The target was small ribosomal subunit protein bS6 from Rickettsia peacockii: MSFYESVFIIRQDVSLNDIDKIVDDFAKIIKDNNGTIIKKEYWGLRTLAYKIGNNKKGHYYFLGLDITGNVKEELERKMKLNENIIRFLTIQADSISSEPSPILKNQSTENAPVIDVTINN

The starting binder was an antibody Fv: VH: EVQLVQSGAEVKKPGASVKVSCKASGYDITDHIMHWVRQAPGQGLEWIGYIFPALLLKTYRRKFQGRVTMTADTSTSTVYMELSSLRSEDTAVYYCARSEILFFFFDYWGQGTLVTVSS VL: DVQVTQSPSSLSASVGDRVTITCRSSQSLLLSNDYNFVSWYLHKPGKAPQLLIYEASNRLSGVPDRFSGSGSGTDFTLTISSLQPEDFATYYCQQLGNNPLTFGQGTKVEIK

Predicted starting complex, target first:
């Protein structure tokens, strides 16, 4: 078991409900393999550093994980196959804080979605 | 526009410490990764480490572990790198450089800070 | 640690020449997300480095068309199709797929 930080970008035209389904599928992979999601954060629809396909923006999502390397590899394989995920990266970390990430404190009024659904874990 | 402005040149004696600042403007430093890179006279570029304020995460190259400390002050939009126990081989130009989350290339660089270590 | 090695270490060329610089990585830089985490920089003394090419082959906006990047996995190439006076500089490749991030030793391009 090691700590991992995973950030991925979802196509801008994917609905919030469908984003939740994608994340729930990843959570199931983690849970089924005795992993733990320490932090789960939607970082909003953000402008990409450059256009990827037809996307000028993308939905940024963060997972802080306590998983095995094998689970990390399976998760990345699923992300690679998912047509709605346009970029991802998972890196090993020494620890993961359960406190909200500082990037959420600076989330501006620039079209941040109104989220009525609490993301719990 | 995005701009990284570093503190001025420093002259230090061996065993001292130096703290170089990198003031960012035109973006929010919590949204990006800040790297430090140095170049000794006649040498290539050497990566020192980074600070990722969004996750309160710091990573240092092993040779600098124990001598380098990176910090960020979001209220002043400034990132700092402190290098202690200075040696003559630490004489170099020190750069801060920005990267995007998930877009790994250094798109903006500070102008560089010359640190000279001499007895 | 992943090492990247440039070839040549230096070269002399004339304005108008085609220049090719290679970068070889000790490990594949084509990661599980199918991107090559390689960048190319131009560096002149007294100035900050300038990004030219990201992700092996993508030219940064504003970089002249004479600069191109290619390669995948372990072998990468920067090509300057027709060298201009402002292109005399030192060029660095960088891998960004593994910590510690590492630069090549540099390739100094000098006027003949």
């Amino acid at each position: 078991m090691s700590f991992y930080e995973s950030v991925f970008i979802i196509r801008q035209d994917v609905s919030l409900n469908d984003i939740d389904k994608i994340v729930d599928d990843f959570a199931k992979i983690i849970k089924d393999n005795n992993g733990t999601i320490i932090k789960k954060e939607y970082w909003g629809l953000r402008t990409l550093a450059y256009k990827i396909g037809n996307n000028k923006k993308g939905h940024y999502y963060f997972l802080g994980l306590d998983i095995t390397g094998n689970v990390k590899e399976e998760l990345e394989r699923k992300m690679k196959l998912n047509e709605n995920i346009i970029r991802f990266l998972t890196i090993q970390a020494d620890s993961i804080s359960s406190e909200p990430s500082p990037i959420l404190k600076n989330q501006s009024t620039e079209n941040a979605p109104v989220i009525d659904v609490t993301i719990n874990n | 526009e995005v701009q990284l402005v570093q503190s001025g040149a420093e002259v230090k004696k061996p065993g001292a410490s130096v703290k170089v600042s990198c003031k960012a403007s035109g973006y929010d430093i919590t949204d990006h990764i800040m790297h430090w890179v140095r170049q000794a006279p006649g040498q290539g570029l050497e990566w020192i480490g980074y600070i990722f304020p969004a996750l309160l995460l710091k990573t240092y190259r092993r040779k600098f572990q124990g001598r380098v400390t990176m910090t960020a002050d979001t209220s002043t939009s400034t990132v700092y790198m402190e290098l202690s126990s200075l040696r003559s081989e630490d004489t170099a130009v020190y750069y801060c450089a920005r990267s995007e989350i998930l877009f790994f290339f250094f798109d903006y660089w500070g102008q560089g800070t010359l640190v000279t270590v001499s007895s | 640690d992943v090492q990247v090695t440039q070839s040549p270490s230096s070269l002399s060329a004339s304005v108008g020449d085609r220049v090719t610089i290679t970068c070889r990585s000790s490990q594949s830089l084509l990661l599980s997300n199918d991107y090559n985490f390689v960048s190319w920089y131009l560096h002149k003394p007294g100035k900050a480095p300038q990004l030219l090419i990201y992700e092996a082959s993508n030219r940064l906006s504003g970089v002249p068309d004479r600069f191109s990047g290619s390669g995948s996995g372990t072998d990468f190439t920067l090509t300057i199709s027709s060298l201009q006076p402002e292109d005399f500089a030192t060029y660095y490749c960088q891998q960004l797929g593994n910590n510690p991030l590492t630069f090549g030793q540099g390739t100094k391009v000098e006027i003949k």

The site centred on the target's β-strands, where hydrophobic Val7, Ile9, Trp43, Phe62 and Leu89 lay among charged Glu5, Arg46 and Arg87. It extended to a loop carrying Tyr50 and Ile52 and a helical segment carrying Pro102, Ile103 and Asn106. Below, binder residues are marked HC (heavy chain) or LC (light chain), and unmarked residues belong to the target. Numbering runs sequentially along each chain. Every structure and every verdict on binding came from computation, with nothing measured. Each trial was built on and compared with the best design so far, called the reference.

Trial 1 combined LC L31D, at a position without a stable contact, with LC D34G, which removed a salt bridge to Lys80. Predicted binding was about the same, and the starting design remained the reference. LC Asp31 paired with Arg87, so one salt bridge may have made up for the other.

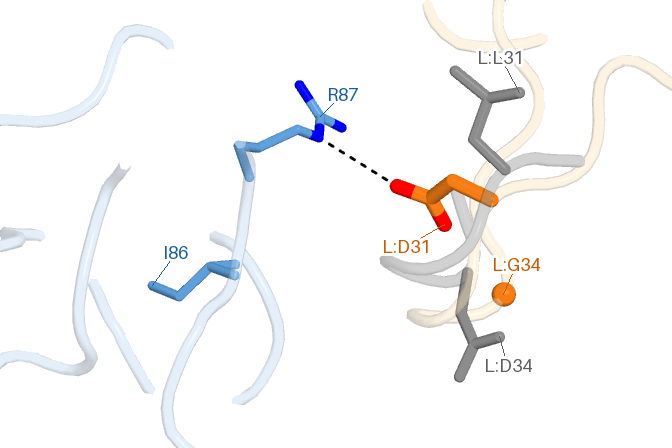
LC L31D and D34G near Ile86 and Arg87, with the old binder overlaid on the new pose, old side chains gray, new ones orange and target residues blue. Throughout, dashed lines are the polar contacts of just the one model drawn; the text goes by what most predictions agree on, which may be fewer bonds.

Trial 2 made HC D31V and LC F37I. The aspartate had formed a salt bridge with Arg46, and the phenylalanine had grazed Leu89. The pair was predicted to be harmless but was not kept. HC Val31 rested against Ile103 and LC Ile37 brushed Arg87, suggesting that hydrophobic contact offset the lost charge pair.

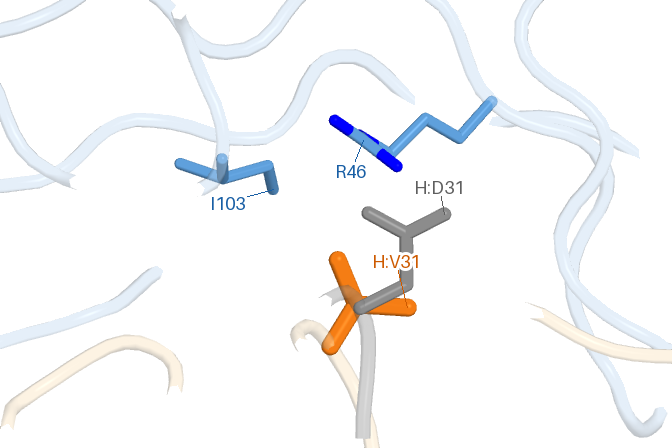
HC D31V with Arg46 and Ile103.

In trial 3, LC S32M replaced a hydrogen-bond partner of Glu76, and LC E55V replaced a glutamate that bonded to both Tyr50 and Arg87. This was a poorer predicted binder. Nonpolar side chains cannot make those bonds, a plausible cause, although the complex was too uncertain to interpret.

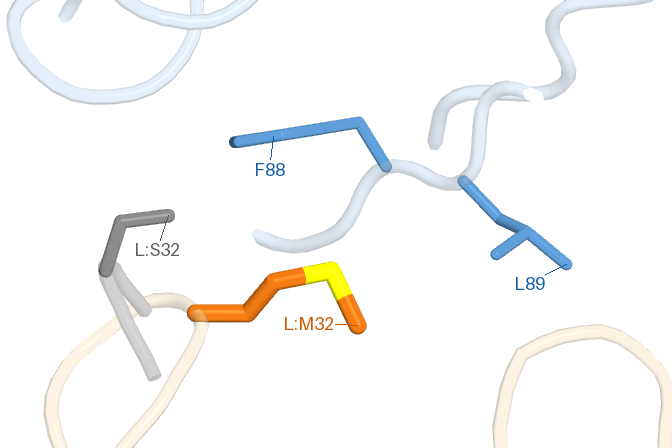
LC S32M near Phe88 and Leu89, with the old binder overlaid on the new pose.

Trial 4 paired HC D28N with HC L102F. The aspartate had hydrogen-bonded to Asn106, while the leucine lay across Val7 to Ile9 and Arg87 to Leu89, its backbone bonded to Arg87. The modelled interface deteriorated. HC Phe102 covered the same patch and reached Tyr60, but both hydrogen bonds disappeared. The larger ring may have displaced the backbone, though either mutation could have been responsible.

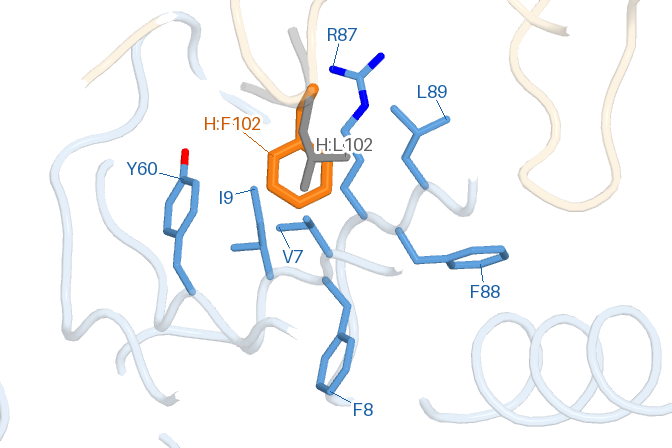
HC L102F with Val7 to Ile9, Tyr60 and Arg87 to Leu89.

Trial 5 introduced HC D28H and HC E100L, whose original residues touched Asn106 and Ala49, respectively. The result was a predicted loss. The binder shifted, and HC Leu100 additionally reached Asp116 and Val117. These contacts apparently did not repay the loss of the Asn106 bond and the bridge from HC Asp31 to Arg46.

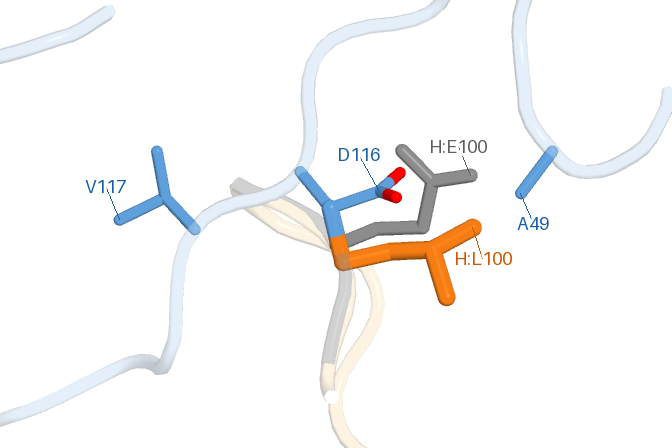
HC E100L with Ala49, Asp116 and Val117.

Trial 6 joined HC L57R, at a leucine that only grazed Glu5, to LC D34G, at the partner of Lys80. A slight predicted gain made this the reference. In a shifted pose, HC Arg57 formed a salt bridge with Glu5, while LC Gly34 made no lasting contact. Placing a positive charge beside the target's carboxylate was the likeliest benefit.

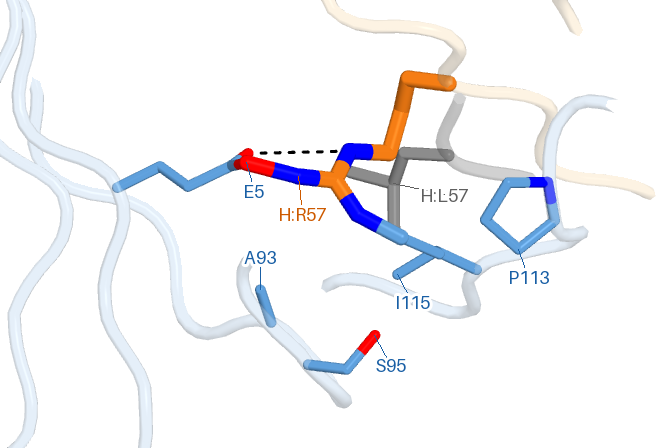
HC L57R with Glu5, Ala93, Ser95, Pro113 and Ile115.

Trial 7 made three HC mutations: D28T, L55I and F105E. The aspartate by now lacked a stable partner, the leucine lay against Trp43 and Phe62, and the phenylalanine against Tyr50. The modelled interface improved, and all three were carried forward. As the pose shifted again, HC Thr28 brushed Asn106, HC Ile55 added contact with Glu5, and HC Glu105 both touched and hydrogen-bonded to Tyr50. The backbone of HC Ile101 also bonded to Tyr60. A carboxylate suits a tyrosine hydroxyl, but this trial alone could not apportion the credit.

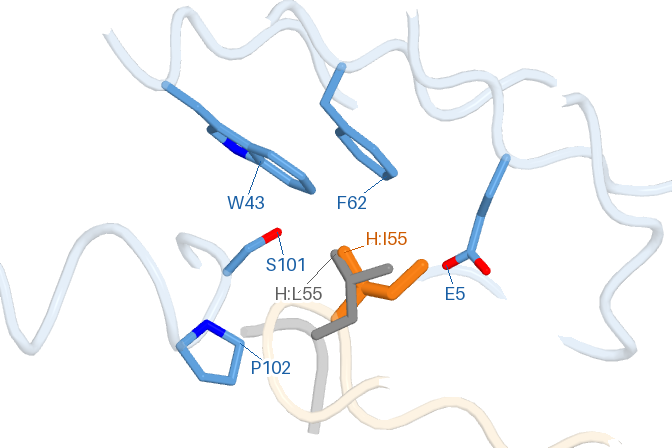
HC L55I with Glu5, Trp43, Phe62, Ser101 and Pro102.

Trial 8 replaced two aromatic residues through HC F52L and HC F103M. The first had contacted Val7 and Trp43, the second Ile9, Leu48 to Tyr50, Ile52 and Arg87. The predicted loss was large. HC Leu52 merely grazed Ile91, and HC Met103 held only Leu48, Tyr50 and Ile52. The flat rings probably covered surface that the replacements could not.

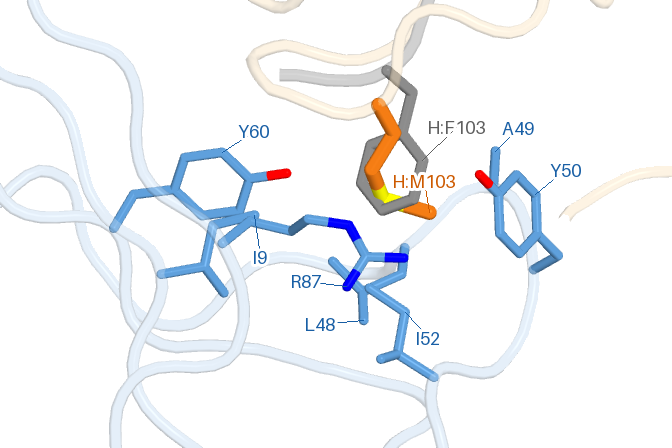
HC F103M with Ile9, Leu48 to Tyr50, Ile52, Tyr60 and Arg87.

Trial 9 combined HC S99E, at a noncontacting position, with HC E105F, reverting the glutamate bonded to Tyr50. Together they were predicted to be harmful. HC Glu99 found no partner, HC Phe105 touched Tyr50 without bonding, and the backbone bond to Tyr60 vanished. This was consistent with a useful role for HC Glu105, although the added charge at HC 99 might also have cost something.

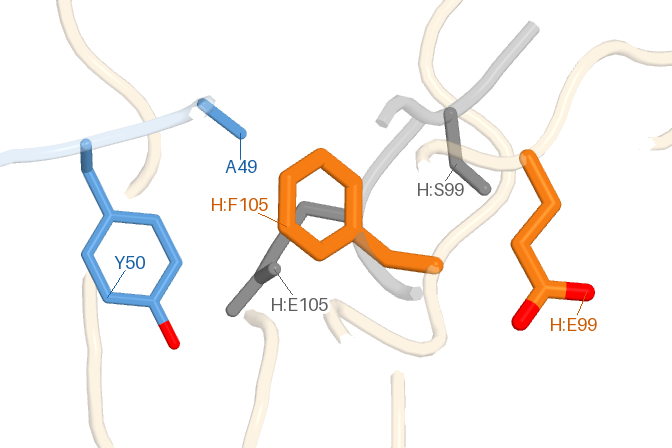
HC E105F and S99E with Ala49 and Tyr50.

In trial 10, HC T30Y altered a contact with Pro102 and Asn106, and HC L102S altered the leucine spanning the strands. The design was a far poorer predicted binder. HC Tyr30 spread along the helical segment, but HC Ser102 touched only Ile9. A small polar side chain presumably left the hydrophobic patch poorly covered.

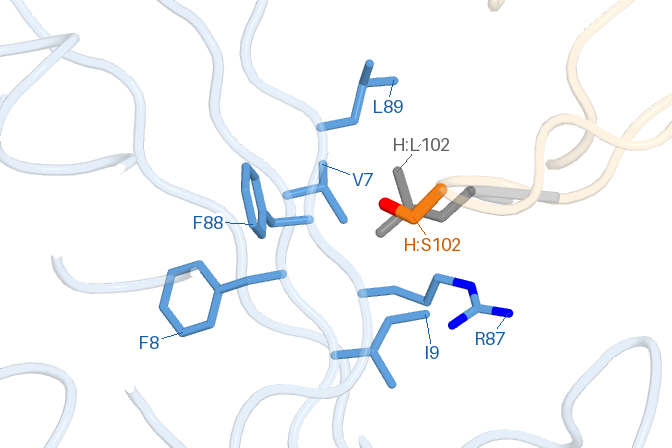
HC L102S with Val7 to Ile9 and Arg87 to Leu89.

Trial 11 revisited HC F103M, at the ring between Ile9 and the Tyr50 loop, alongside LC N33K and LC V38L, at positions then without stable contacts. Predicted binding hardly changed, and the reference stood. The methionine again covered less surface, but LC Lys33 hydrogen-bonded to the backbone of Met79, Lys80, Asn82 and Ile85. Lysine's amino group suits backbone carbonyls and may have compensated.

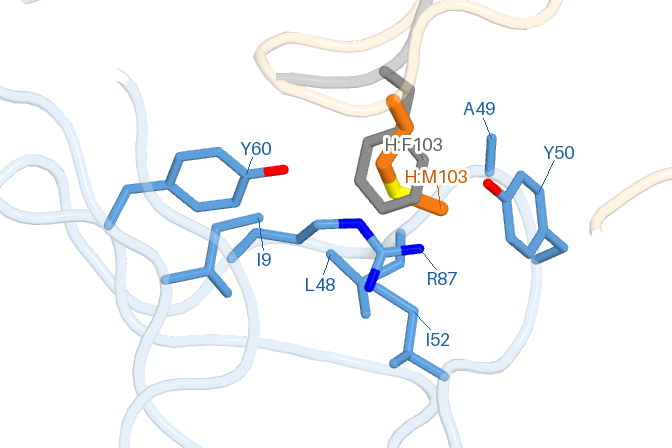
HC F103M beside Ile9, Leu48 to Tyr50, Ile52 and Arg87.

Trial 12 made HC K58P and LC L101Y, where neither original residue consistently touched the target. The design was a better predicted binder and became the reference. Neither new residue made a stable contact, although LC Tyr35 gained a bond to the backbone of Gly53. The contacts did not readily explain the gain; an effect on the shape or rigidity of the binder's loops was one possibility.

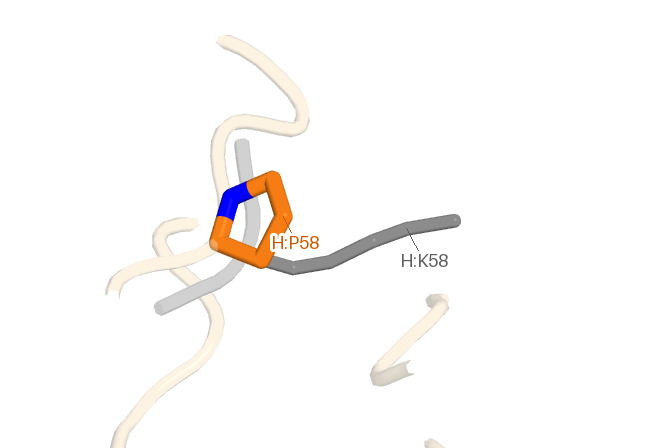
HC K58P, with no target residue close enough to draw.

Trial 13 tried HC F103L at the ring lying against Ile9, Arg87 and the Tyr50 loop, together with LC N33K at the unengaged asparagine. The combination was predicted to be neutral and was not retained. HC Leu103 kept the loop but lost Ile9 and Arg87, while LC Lys33 made the same backbone bonds as before, again suggesting compensation.

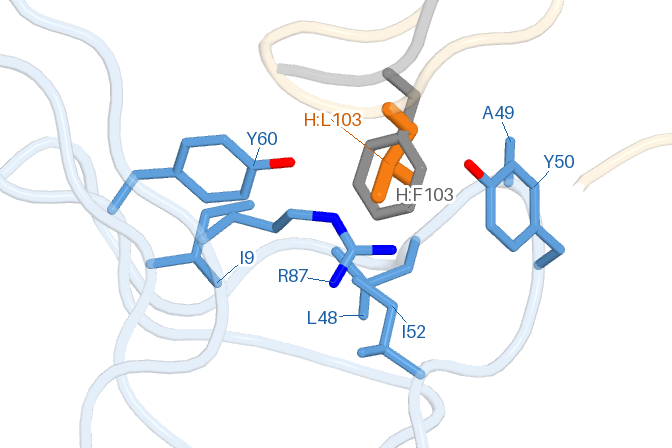
HC F103L with Ile9, Leu48 to Tyr50, Ile52, Tyr60 and Arg87.

Trial 14 combined HC M34S, at a residue without target contacts, with HC F103M and HC E105F, at two partners of Tyr50. A predicted loss followed. HC Ser34 made no contact, HC Met103 retained only Tyr50 and Ile52, and HC Phe105 could not hydrogen-bond. Backbone bonds to Tyr60 and Arg87 also went, suggesting that the binder's CDR-H3 loop sat less snugly.

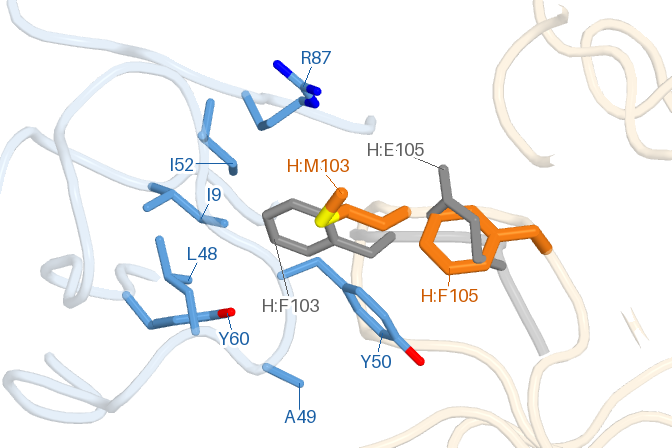
HC F103M and E105F with Ile9, Leu48 to Tyr50, Ile52, Tyr60 and Arg87.

In trial 15, HC F52V and LC F37V replaced one ring resting on Val7 and Trp43 and another resting on Arg87. The modelled interface deteriorated. Neither valine kept a stable contact, probably because both were too short to reach the target.

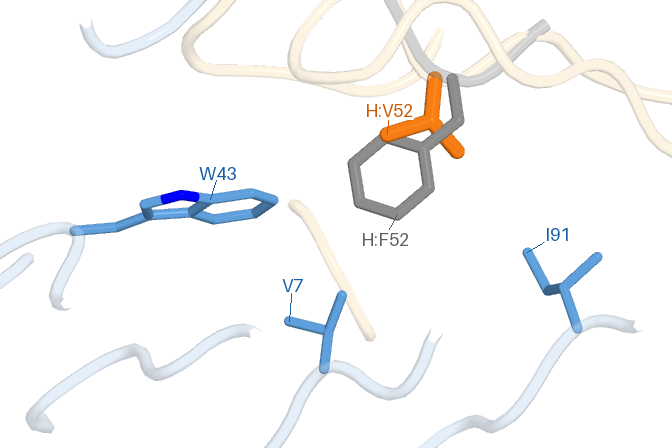
HC F52V with Val7, Trp43 and Ile91.

Trial 16 paired HC F103L with HC E105F, changing the ring and the carboxylate that met Tyr50. This gave a poorer predicted binder. HC Leu103 touched Ile9, Leu48 and Ile52, and HC Phe105 moved to Ile52. Both had left Tyr50, as had LC Glu55, so a weakened hold on that tyrosine was the likely cause.

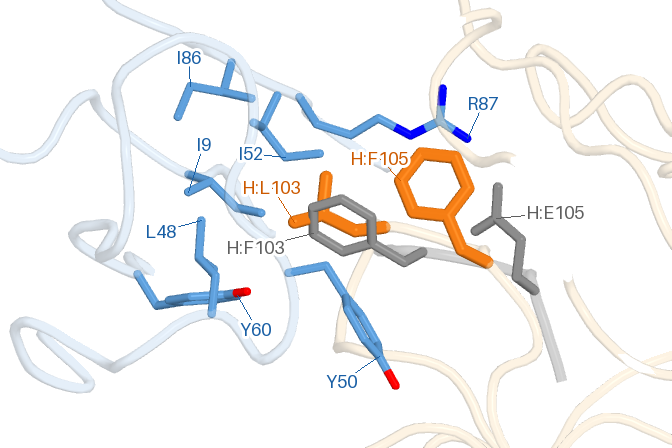
HC F103L and E105F with Ile9, Leu48, Tyr50, Ile52 and Arg87.

Trial 17 changed the same Tyr50 partners through HC F103M and HC E105F, leaving HC Met34 intact. The pair was predicted to be harmful. The methionine again held only Tyr50 and Ile52, and the phenylalanine touched Tyr50 without bonding. The resemblance to trial 14 implied that the earlier loss did not require HC M34S.

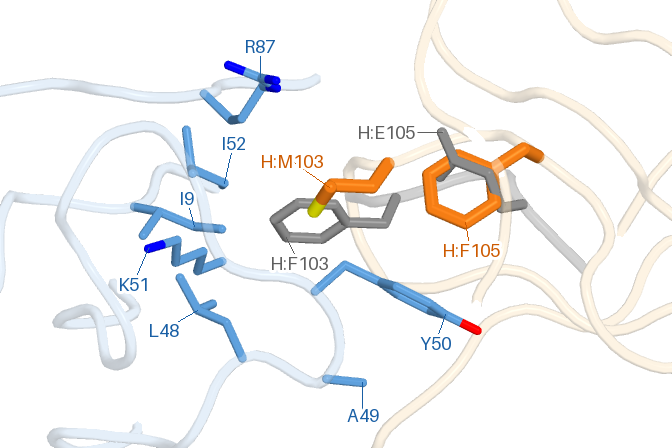
HC F103M and E105F with Ile9, Leu48 to Ile52 and Arg87.

Trial 18 made HC D31L, at the salt bridge to Arg46, and HC L102M, at the leucine lying across the strands. The modelled interface deteriorated sharply. HC Leu31 touched Trp43, Arg46, Tyr60 and Ile103, but HC Met102 lost Val7 to Ile9 and its backbone bond to Arg87. Since valine had been tolerated at HC 31 in an earlier background, suspicion fell mainly on the flexible, unbranched methionine.

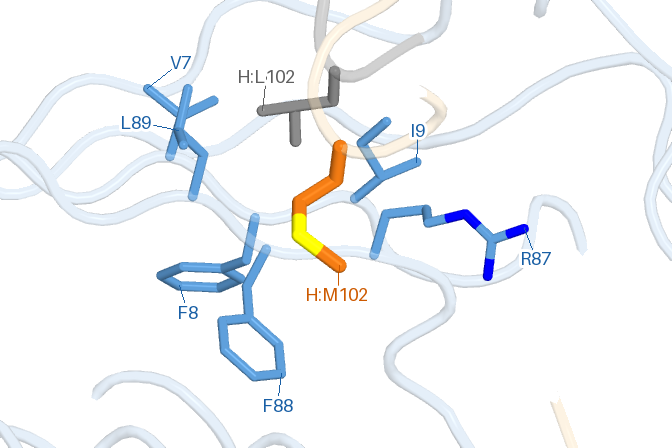
HC L102M with Val7 to Ile9 and Arg87 to Leu89.

Trial 19 applied HC F52L and HC F103M to the current reference, where the rings still met Val7 and Trp43, and Ile9, Arg87 and the Tyr50 loop, respectively. A large predicted loss resulted, with both side chains losing contacts as in trial 8. Other designs containing HC F103M had suffered less, so HC F52L probably contributed substantially.

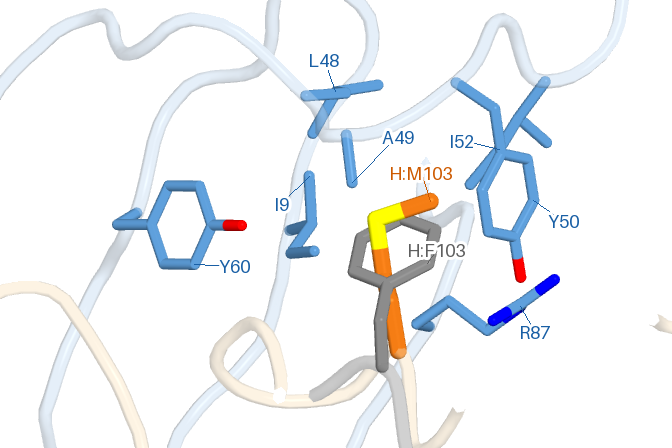
HC F103M among Ile9, Leu48 to Tyr50, Ile52, Tyr60 and Arg87.

The best design was that of trial 12, a far better predicted binder than the start, with a confidently modelled interface. It carried HC D28T, L55I, L57R, K58P and F105E, together with LC D34G and L101Y.

Its sequence was: VH: EVQLVQSGAEVKKPGASVKVSCKASGYTITDHIMHWVRQAPGQGLEWIGYIFPAILRPTYRRKFQGRVTMTADTSTSTVYMELSSLRSEDTAVYYCARSEILFFEFDYWGQGTLVTVSS VL: DVQVTQSPSSLSASVGDRVTITCRSSQSLLLSNGYNFVSWYLHKPGKAPQLLIYEASNRLSGVPDRFSGSGSGTDFTLTISSLQPEDFATYYCQQLGNNPYTFGQGTKVEIK

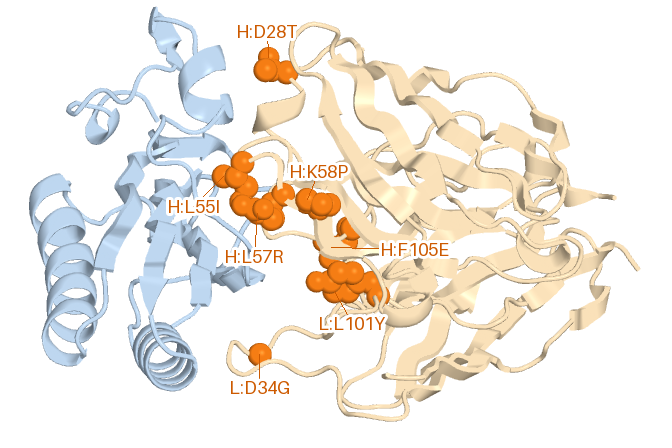
The final complex, with the target pale blue, the binder pale orange and side chains that differ from the start as orange spheres.

Overall, the predictions favored a closely fitted hydrophobic centre: leucine at HC 102 across the strands, phenylalanine at HC 52 against Val7 and Trp43, phenylalanine at HC 103 between Ile9 and the Tyr50 loop, and a branched aliphatic residue at HC 55 beside Trp43 and Phe62. Around it they favored matched polar partners, namely arginine at HC 57 for Glu5, glutamate at HC 105 for Tyr50, and glutamate at LC 55 for Tyr50 and Arg87. HC Pro58 and LC Tyr101 were favored as a pair despite lacking direct contacts, whereas the salt bridges to Arg46 and Lys80 appeared replaceable.

The predictions disfavored serine, methionine or phenylalanine at HC 102, smaller aliphatic residues at HC 52, and a return to phenylalanine at HC 105. Losing the ring at HC 103 was tolerated only in designs that also carried LC Lys33. Because mutations always came in groups, these positional preferences remained inferences, but new contacts at the rim seldom made up for a poorer modelled fit at the centre.